# Designing an antibody Fv against a glyoxalase-like protein

The target is a glyoxalase-like domain-containing protein from Actinomycetes: MRLAGGYPVVITERLRECRDFYVGRLGFAVVFEADWFVLLDGGGVAVAFMLPEHPSAPPSPGPHTGDGAFLTLQVTDAAAEYATLLAAGVEIALPLTDEPWGQRRFGLVDPAGQWVDVVEQIQPEPGWWDPYIG

The starting Fv, numbered sequentially along each chain, is: VH: QVQLVQSGAEVKKPGSSVKVSCKASGGSFSKHNLGWVRQAPGQGLEWMGVIINMLGMADYPQRFQGRVTITADESTATAYMELRSLRSDDTAVYYCAREYLLRGSTKALEYWGQGTLVTVSS VL: DIQMTQSPSSLSASVGDRVTITCRASDMGDNLVNWYQHKPGEAPKLLIYSTDDLETGVPSRFSGSGSGTDFTLTINNLQPEDFATYYCQQHHLSRYSFGGGTKVEIK

The two are predicted to dock like this:
């Protein structure tokens, strides 16, 4: 398969709320917006949202429930992003923490109920990976 | 720098079609939308539609639905606008323009081609 | 589609003058307006985006303001190279709406 691009599409009734969250809080740009669909770009990461009733929606069981998948946004300075979002009054679902496996991260929940992990790569604690790499 | 170079002027008869090309350089073609705007003599600027390269689809205002086809060829970094069933009031300068990927909710046209005069006369 | 009503349709001014061009939208749209300069024989040029942000290379004598449905372009210290037609533009749901233009003529 030779890919020209890719983006997840989250099916949700809360299309405008998702657009506003990613644009206004996370600094995404709107690539395309219609009354049934929005495509957003975060500078190398694309995400889309669409209404469940549109004929182009796949034959899936319904709107996104927040289960089984989450979005990771990798950033260069997670502490700076965290401070900005706190100052703007954004609800944090998981506080900023240095994780032993090598991530400085915090978590958000978007208006569609999707978990959003905001992650900076850091050095893991020495030996943490040893039991998992054999 | 981003540059948009359009095909040359054309003279057409009513009822025919025209296809204007717009070759982009100096940027990532697949990441950017290219729009088309025309200006008839003595008139203002009129939106004709856009190719959304990330989606591989075009979007048109209602007044051009059915008459306009906007396409793109990534391998040549070239967008095309075809206007069919030409009338004398389609005489205009046709511009391609690249959308500015602004952080936020609005859109602007940052880089413009030089324009292509299309004259429709019997 | 949003209708953009631009006034005046033309004006005459002298070098050094301050001129003001207004633009009214029929609906809020994206609640931001862009401004373009269009000189005879050239392509339009983006001057101001998002109501009040100057595009790279645009002199600081240009400024934009406004909110809701009412927006203004101001040119301070008008220069001979500012002779042009100016257009406001709003965007909403992938539709662009342009004002009818204001032709600025040097007295």
């Amino acid at each position: 398969m030779r890919l020209a691009g890719g983006y997840p599409v989250v099916i949700t009734e809360r299309l405008r709320e998702c657009r506003d969250f990613y644009v206004g809080r996370l600094g995404f740009a709107v690539v395309f917006e219609a009354d049934w669909f929005v495509l957003l770009d975060g500078g190398g990461v694309a995400v889309a949202f669409m209404l469940p009733e549109h004929p182009s929606a796949p034959p899936s069981p319904g709107p996104h429930t927040g289960d089984g998948a989450f979005l990771t946004l990798q950033v260069t300075d997670a502490a700076a992003e965290y401070a900005t979002l706190l100052a703007a009054g954004v609800e944090i679902a998981l506080p900023l923490t240095d994780e032993p496996w090598g991530q400085r991260r915090f978590g958000l929940v978007d208006p569609a109920g999707q978990w959003v992990d905001v992650v900076e790569q850091i050095q893991p604690e020495p030996g943490w990976w040893d039991p998992y790499i054999g | 720098q981003v540059q948009l170079v359009q095909s040359g002027a054309e003279v057409k008869k009513p009822g025919s079609s025209v296809k204007v090309s717009c070759k982009a350089s100096g940027g990532s073609f697949s990441k950017h939308n290219l729009g088309w705007v025309r200006q008839a003599p003595g008139q203002g600027l009129e939106w004709m539609g856009v190719i959304i390269n990330m989606l591989g689809m075009a979007d048109y205002p209602q007044r051009f639905q059915g008459r306009v086809t906007i396409t793109a060829d990534e391998s040549t970094a070239t967008a095309y606008m075809e206007l069919r069933s030409l009338r004398s009031d389609d005489t205009a300068v046709y511009y391609c323009a690249r959308e500015y990927l602004l952080r936020g909710s609005t859109k602007a046209l940052e880089y413009w081609g030089q324009g292509t005069l299309v004259t429709v006369s019997s | 589609d949003i209708q953009m009503t631009q006034s005046p349709s033309s004006l005459s001014a002298s070098v050094g003058d301050r001129v003001t061009i207004t633009c009214r939208a029929s609906d809020m749209g994206d609640n931001l307006v862009n401004w373009y300069q269009h000189k005879p024989g050239e392509a339009p040029k983006l001057l101001i985006y998002s109501t009040d942000d100057l595009e790279t290379g645009v002199p600081s004598r240009f400024s934009g303001s406004g909110s809701g449905t009412d927006f203004t372009l101001t040119i301070n210290n008008l220069q001979p190279e500012d002779f042009a037609t100016y257009y406001c533009q709003q965007h909403h749901l992938s539709r662009y709406s342009f004002g009818g233009g204001t032709k600025v003529e040097i007295k």

All structures and binding effects here are computed, and none has been tested experimentally.

## Mutant 1

Problem: Heavy-chain Asn33 (CDR-H1) hydrogen-bonds to target Val31's backbone. Heavy-chain Ile52 (CDR-H2) and light-chain Ser94 (CDR-L3) touch target Phe32, and the serine also bonds to target Glu33's backbone. Are Asn33Ile, Ile52Leu and Ser94Lys predicted to outperform the starting template?

Solution: No, they fall far short, with no reliable pose. Isoleucine cannot replace asparagine's side-chain hydrogen bond, which may contribute.

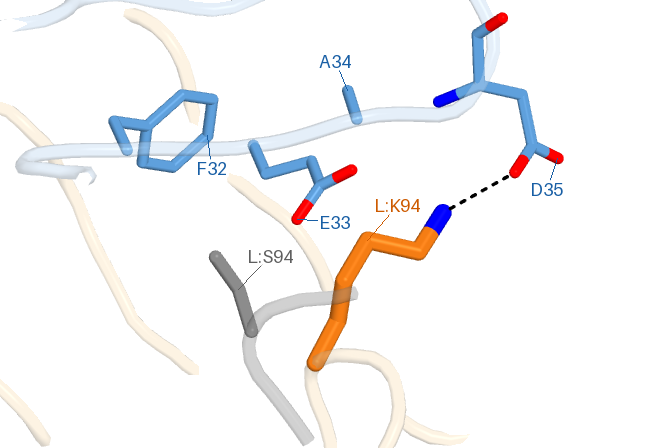
Light-chain Ser94Lys near target Phe32 and Glu33, with the old side chain gray, the new orange and the target blue. Here and below, any dashes link polar atoms that lie close in one sampled model; the description keeps to bonds found in a majority of the models.

## Mutant 2

Problem: Heavy-chain Met54 lies against target Val31 and Leu39, while heavy-chain Ser105 (CDR-H3) grazes target Val23 and Val30. Do Met54Arg and Ser105Leu lower predicted affinity?

Solution: No, it stays similar. Arg54 forms a salt bridge with target Asp41, and Leu105 meets target Arg19 and Val23. Losing methionine's packing may offset these gains.

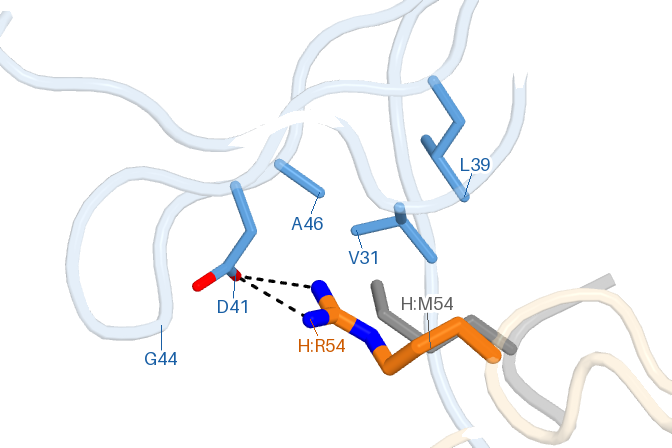
Heavy-chain Met54Arg near target Leu39 and Asp41.

## Mutant 3

Problem: Heavy-chain Lys31 brushes target Asp41 and Gly44, while heavy-chain Asn53 and light-chain Asp53 make no lasting contact. Would Lys31Arg, Asn53Leu and Asp53Thr make modeled binding worse or better?

Solution: Neither. Arg31 pairs with Asp41 and rests on Gly44, without evident benefit. The other replacements stay clear of the target.

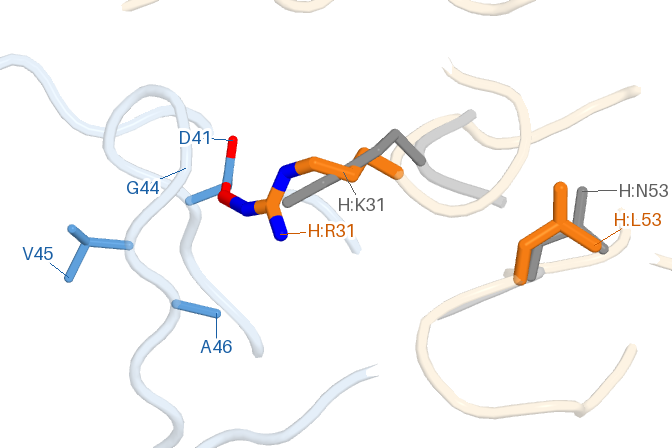
Heavy-chain Lys31Arg and Asn53Leu with target Asp41 and Gly44.

## Mutant 4

Problem: Heavy-chain Met57 touches target Phe32, and heavy-chain Leu102 skims target Ala29. Should we expect a better binder from Met57Asn and Leu102Met?

Solution: No, an equivalent one. Met102 still skims Ala29, Asn57 loses Phe32, and light-chain Leu93 leaves target Ala34. The lost contacts seem dispensable.

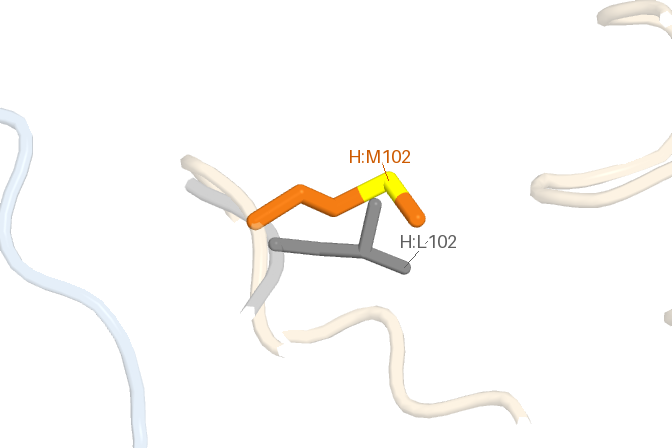
Heavy-chain Leu102Met, with no target residue near enough to draw.

## Mutant 5

Problem: Heavy-chain Leu55 nestles among target Tyr7, Phe32, Phe37 and Leu39. Heavy-chain Glu99 grazes target Val31, and light-chain Ser94 holds target Phe32 and Glu33. What do Leu55Met, Glu99Tyr and Ser94Asn do to predicted binding?

Solution: It becomes far weaker, with no trustworthy pose. The hydrophobic patch may prefer leucine's branched shape, though any of the replacements could be responsible.

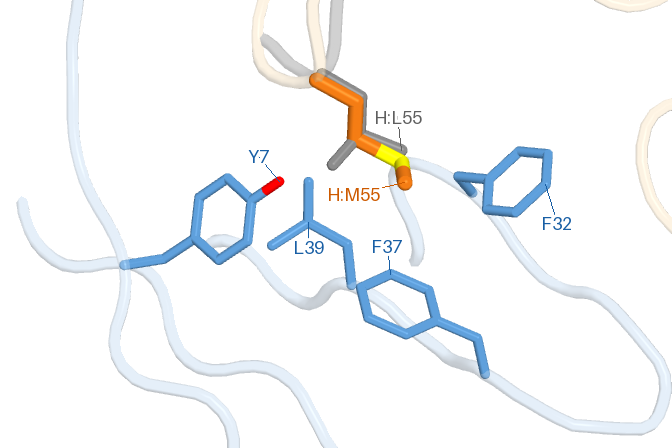
Heavy-chain Leu55Met among target Tyr7, Phe32, Phe37 and Leu39.

## Mutant 6

Problem: Heavy-chain Ile52 touches target Phe32, and light-chain Leu93 covers target Glu33 and Ala34. Do Ile52Tyr and Leu93Pro hurt modeled binding?

Solution: Yes, badly, leaving the complex uncertain. Tyrosine may crowd Phe32, or proline may distort CDR-L3.

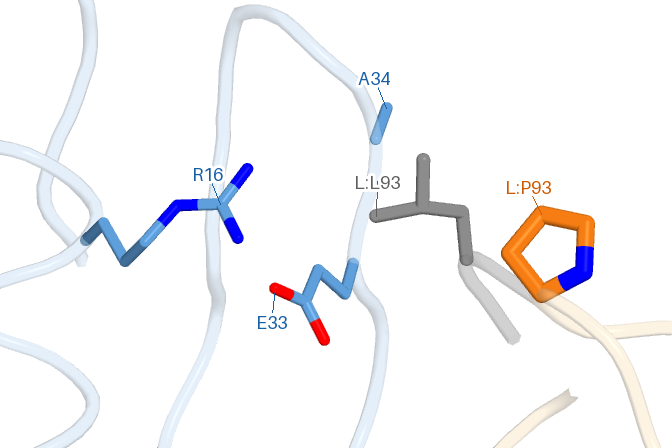
Light-chain Leu93Pro near target Glu33 and Ala34.

## Mutant 7

Problem: Heavy-chain Leu55 occupies the hydrophobic patch, heavy-chain Gly104 skims target Val23 and Phe28 through Val30, and light-chain Leu93 covers target Glu33 and Ala34. Are Leu55Trp, Gly104Leu and Leu93Arg predicted to outperform the template?

Solution: No, they greatly underperform, and the pose is unreliable. Added bulk at either heavy-chain position is a plausible cause.

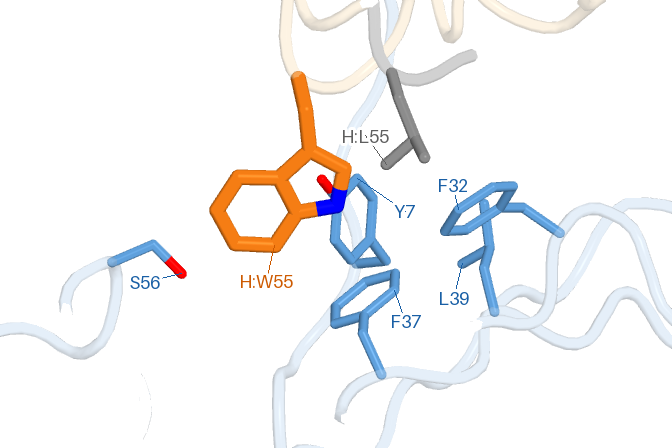
Heavy-chain Leu55Trp among target Tyr7, Phe32, Phe37 and Leu39.

## Mutant 8

Problem: Heavy-chain Leu55 sits in its patch, while heavy-chain Glu99 and Leu102 graze target Val31 and Ala29, respectively. Do Leu55Phe, Glu99Gln and Leu102Gly lower predicted affinity?

Solution: Yes, sharply, and no dependable pose emerges. Hydrophobicity alone may not suffice at position 55, although losing Glu99's charge or loosening CDR-H3 could also matter.

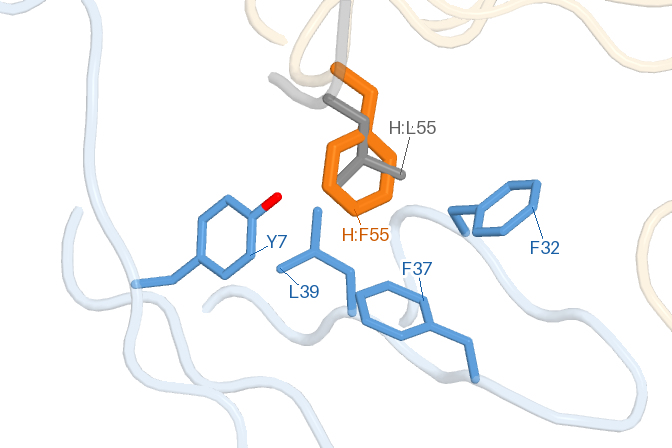
Heavy-chain Leu55Phe among target Tyr7, Phe32, Phe37 and Leu39.

## Mutant 9

Problem: Heavy-chain Arg103 touches target Gly27 and bonds to its backbone, while light-chain Ser94 holds target Phe32 and Glu33. Would Arg103Thr and Ser94Glu make modeled binding worse or better?

Solution: Neither. Glu94 keeps serine's contacts. Thr103 touches Gly27 without the hydrogen bond, and heavy-chain Lys107 loses its bond to target Val30, so neither bond appears essential.

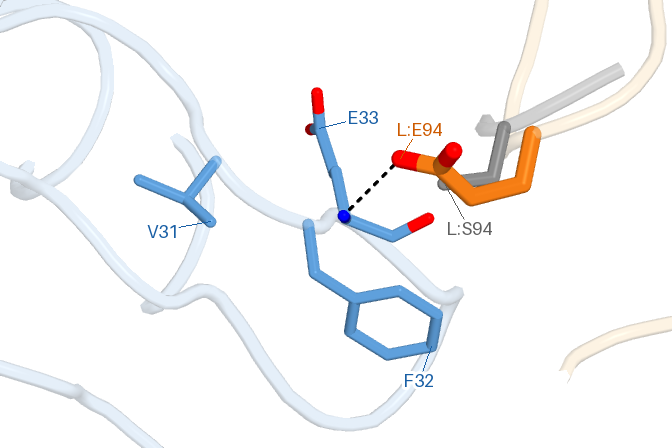
Light-chain Ser94Glu near target Phe32 and Glu33.

## Mutant 10

Problem: Heavy-chain Lys31 brushes target Asp41 and Gly44, light-chain Leu32 has no steady partner, and light-chain Ser94 holds target Phe32 and Glu33. Should we expect a better binder from Lys31Arg, Leu32Tyr and Ser94Gln?

Solution: Yes, and this becomes the template. Arg31 bridges to Asp41 and rests on Gly44, Gln94 keeps serine's contacts, and Tyr32 makes no lasting ones. Heavy-chain Asp59 leaves Phe32, heavy-chain Lys107 loses its Val30 bond, and light-chain Leu93 leaves Ala34. The same salt bridge brought no gain in mutant 3, so contacts alone do not explain this.

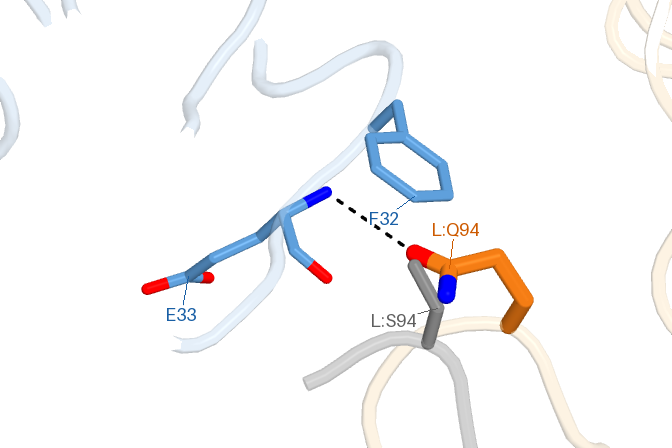
Light-chain Ser94Gln near target Phe32 and Glu33.

## Mutant 11

Problem: Heavy-chain Arg31 engages target Asp41 and Gly44, while light-chain Gln94 holds target Phe32 and Glu33. What do Arg31His and Gln94Tyr do to predicted binding?

Solution: It weakens greatly, with no credible pose. Histidine, shorter and mostly neutral, probably cannot sustain the salt bridge, and tyrosine may fit poorly.

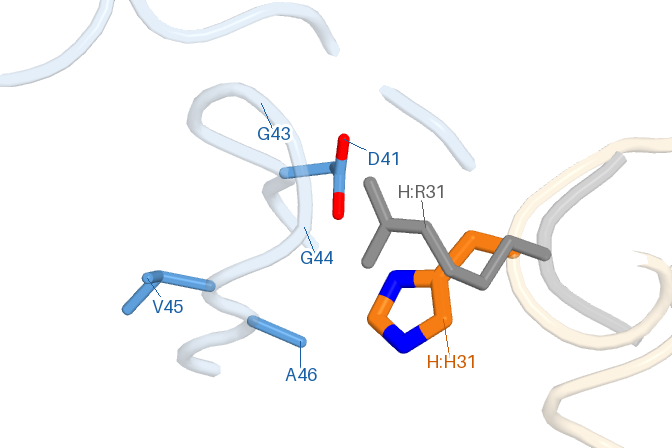
Heavy-chain Arg31His near target Asp41 and Gly44.

## Mutant 12

Problem: Heavy-chain Leu55 fills the hydrophobic patch, and heavy-chain Leu101 lies against target Val31. Do Leu55His and Leu101His hurt modeled binding?

Solution: Yes, severely, and the pose is unresolved. Polar rings probably suit these nonpolar surfaces poorly.

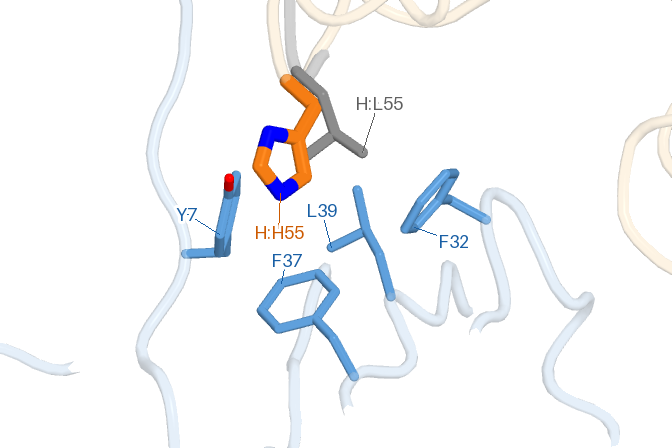
Heavy-chain Leu55His among target Tyr7, Phe32, Phe37 and Leu39.

## Mutant 13

Problem: On the heavy chain, Ile52 touches target Phe32, Gly104 grazes target Val23, and Lys107 brushes target Val30 and Val31. Are Ile52Leu, Gly104Ala and Lys107Arg predicted to outperform the template?

Solution: No, they do far worse, with no reliable pose. Even conservative replacements may disturb a close fit, but the culprit is unclear.

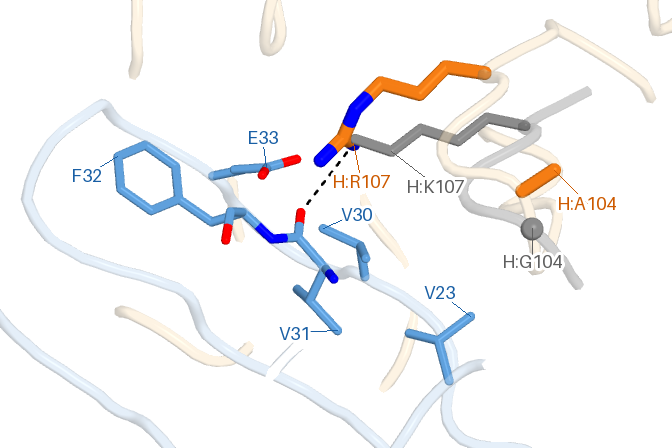
Heavy-chain Lys107Arg and Gly104Ala near target Val23, Val30 and Val31.

## Mutant 14

Problem: On the heavy chain, Met54 touches target Leu39, Tyr100 lacks a steady contact, and Leu102 skims target Ala29. Light-chain Gln94 holds target Phe32 and Glu33. Do Met54Arg, Tyr100Ser, Leu102Arg and Gln94Ser lower predicted affinity?

Solution: No, they raise it, giving a new template. Arg54 lies along target Leu39 and Ala46, pairs with Asp41 and bonds to Gly44's backbone. Ser100 stays clear, Arg102 skims Ala29, Ser94 only brushes Phe32, and light-chain Leu93 leaves Glu33.

Heavy-chain Gly104 gains backbone-to-backbone hydrogen bonds with target Phe28 and Val30, and heavy-chain Leu101 reaches Asp41. A reseated CDR-H3 may help, as may Arg54's richer contacts than in mutant 2.

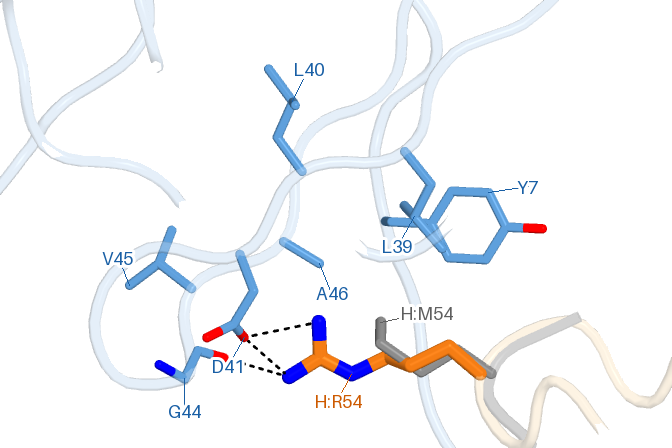
Heavy-chain Met54Arg near target Leu39, Asp41, Gly44 and Ala46.

## Mutant 15

Problem: Heavy-chain Gly104 bonds to the backbone of target Phe28 and Val30, and light-chain Ser94 brushes target Phe32. Would Gly104Thr and Ser94Ala make modeled binding worse or better?

Solution: Worse. Thr104 loses both bonds and merely grazes target Val23 and Val30, suggesting that a side chain obstructs the backbone's approach. New packing by Ala94 on Phe32, heavy-chain Arg31 on target Gly43 and light-chain Leu93 on target Glu33 does not compensate.

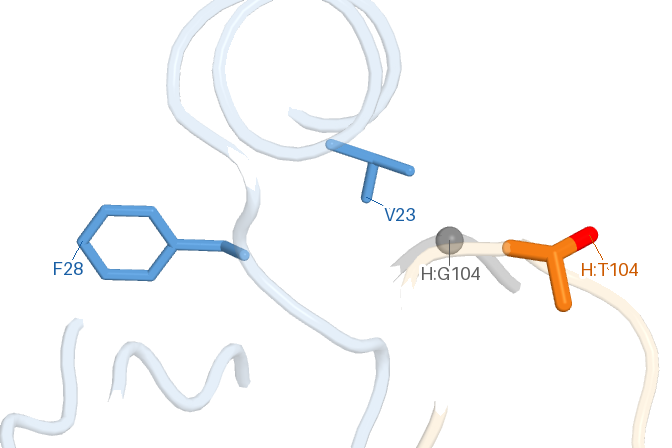
Heavy-chain Gly104Thr near target Val23 and Phe28.

## Mutant 16

Problem: Heavy-chain Ser105 grazes target Val23 and Val30, and light-chain Leu93 touches target Ala34. Should we expect a better binder from Ser105Tyr and Leu93Arg?

Solution: Yes, and it becomes the template. Tyr105 lies against the target helix at Arg19 and Val23 and hydrogen-bonds to Asp20. Arg93 covers target Glu33 and Ala34 and forms salt bridges with Glu33 and Asp35, despite the like charge of target Arg16 nearby. Either replacement could drive the gain, and mutant 7's failure now seems likelier to stem from its heavy-chain changes.

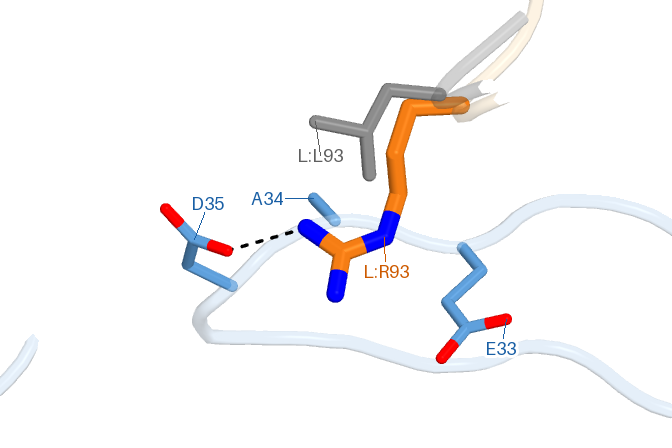
Light-chain Leu93Arg near target Glu33, Ala34 and Asp35.

## Mutant 17

Problem: On the heavy chain, Arg31 engages target Asp41 and Gly44, Asn33 bonds to target Val31's backbone, and Arg103 touches target Gly27. What do Arg31Leu, Asn33His and Arg103Ser do to predicted binding?

Solution: It becomes far weaker. Leu31 loses contact, His33 touches Val31 without bonding, and Ser103 keeps Gly27. Heavy-chain Arg54 loses target Gly44 and Ala46, and heavy-chain Met57 leaves target Phe32, which light-chain Ser94 now contacts. The lost polar anchors in CDR-H1 are the likeliest cause.

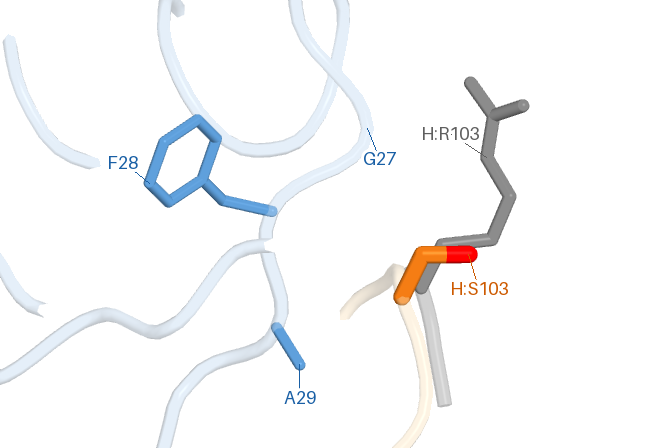
Heavy-chain Arg103Ser near target Gly27, Phe28 and Ala29.

## What the target wants

Mutant 16 is the best design, with a confidently modeled interface and far better predicted binding than the start: VH: QVQLVQSGAEVKKPGSSVKVSCKASGGSFSRHNLGWVRQAPGQGLEWMGVIINRLGMADYPQRFQGRVTITADESTATAYMELRSLRSDDTAVYYCARESLRRGYTKALEYWGQGTLVTVSS VL: DIQMTQSPSSLSASVGDRVTITCRASDMGDNYVNWYQHKPGEAPKLLIYSTDDLETGVPSRFSGSGSGTDFTLTINNLQPEDFATYYCQQHHRSRYSFGGGTKVEIK

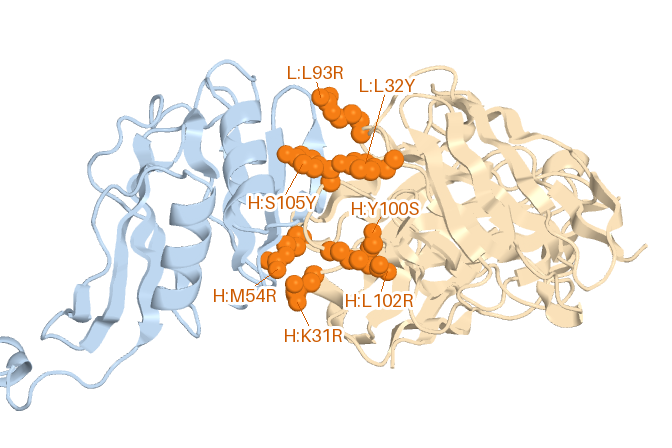
The final complex, with the target pale blue, the binder pale orange and side chains that differ from the start as orange spheres.

The design carries heavy-chain Lys31Arg, Met54Arg, Tyr100Ser, Leu102Arg and Ser105Tyr, plus light-chain Leu32Tyr and Leu93Arg. No replacement was tested alone, so individual roles are inferred.

The predictions favor branched hydrophobic side chains, heavy-chain Ile52 and Leu55, against the patch around target Phe32. They favor arginines facing the flanking acids: heavy-chain 31 and 54 at target Asp41, and light-chain 93 at target Glu33 and Asp35. Along the target strand, they favor hydrogen bonds to the backbone from heavy-chain Asn33 and Gly104, while heavy-chain Tyr105 offers the helix both a ring and a hydroxyl.

Heavy-chain positions 57, 102 and 103 appear more tolerant. The predictions argue against replacing heavy-chain Asn33, Ile52 or Leu55, adding a side chain at heavy-chain 104, or removing the positive charge at heavy-chain 31.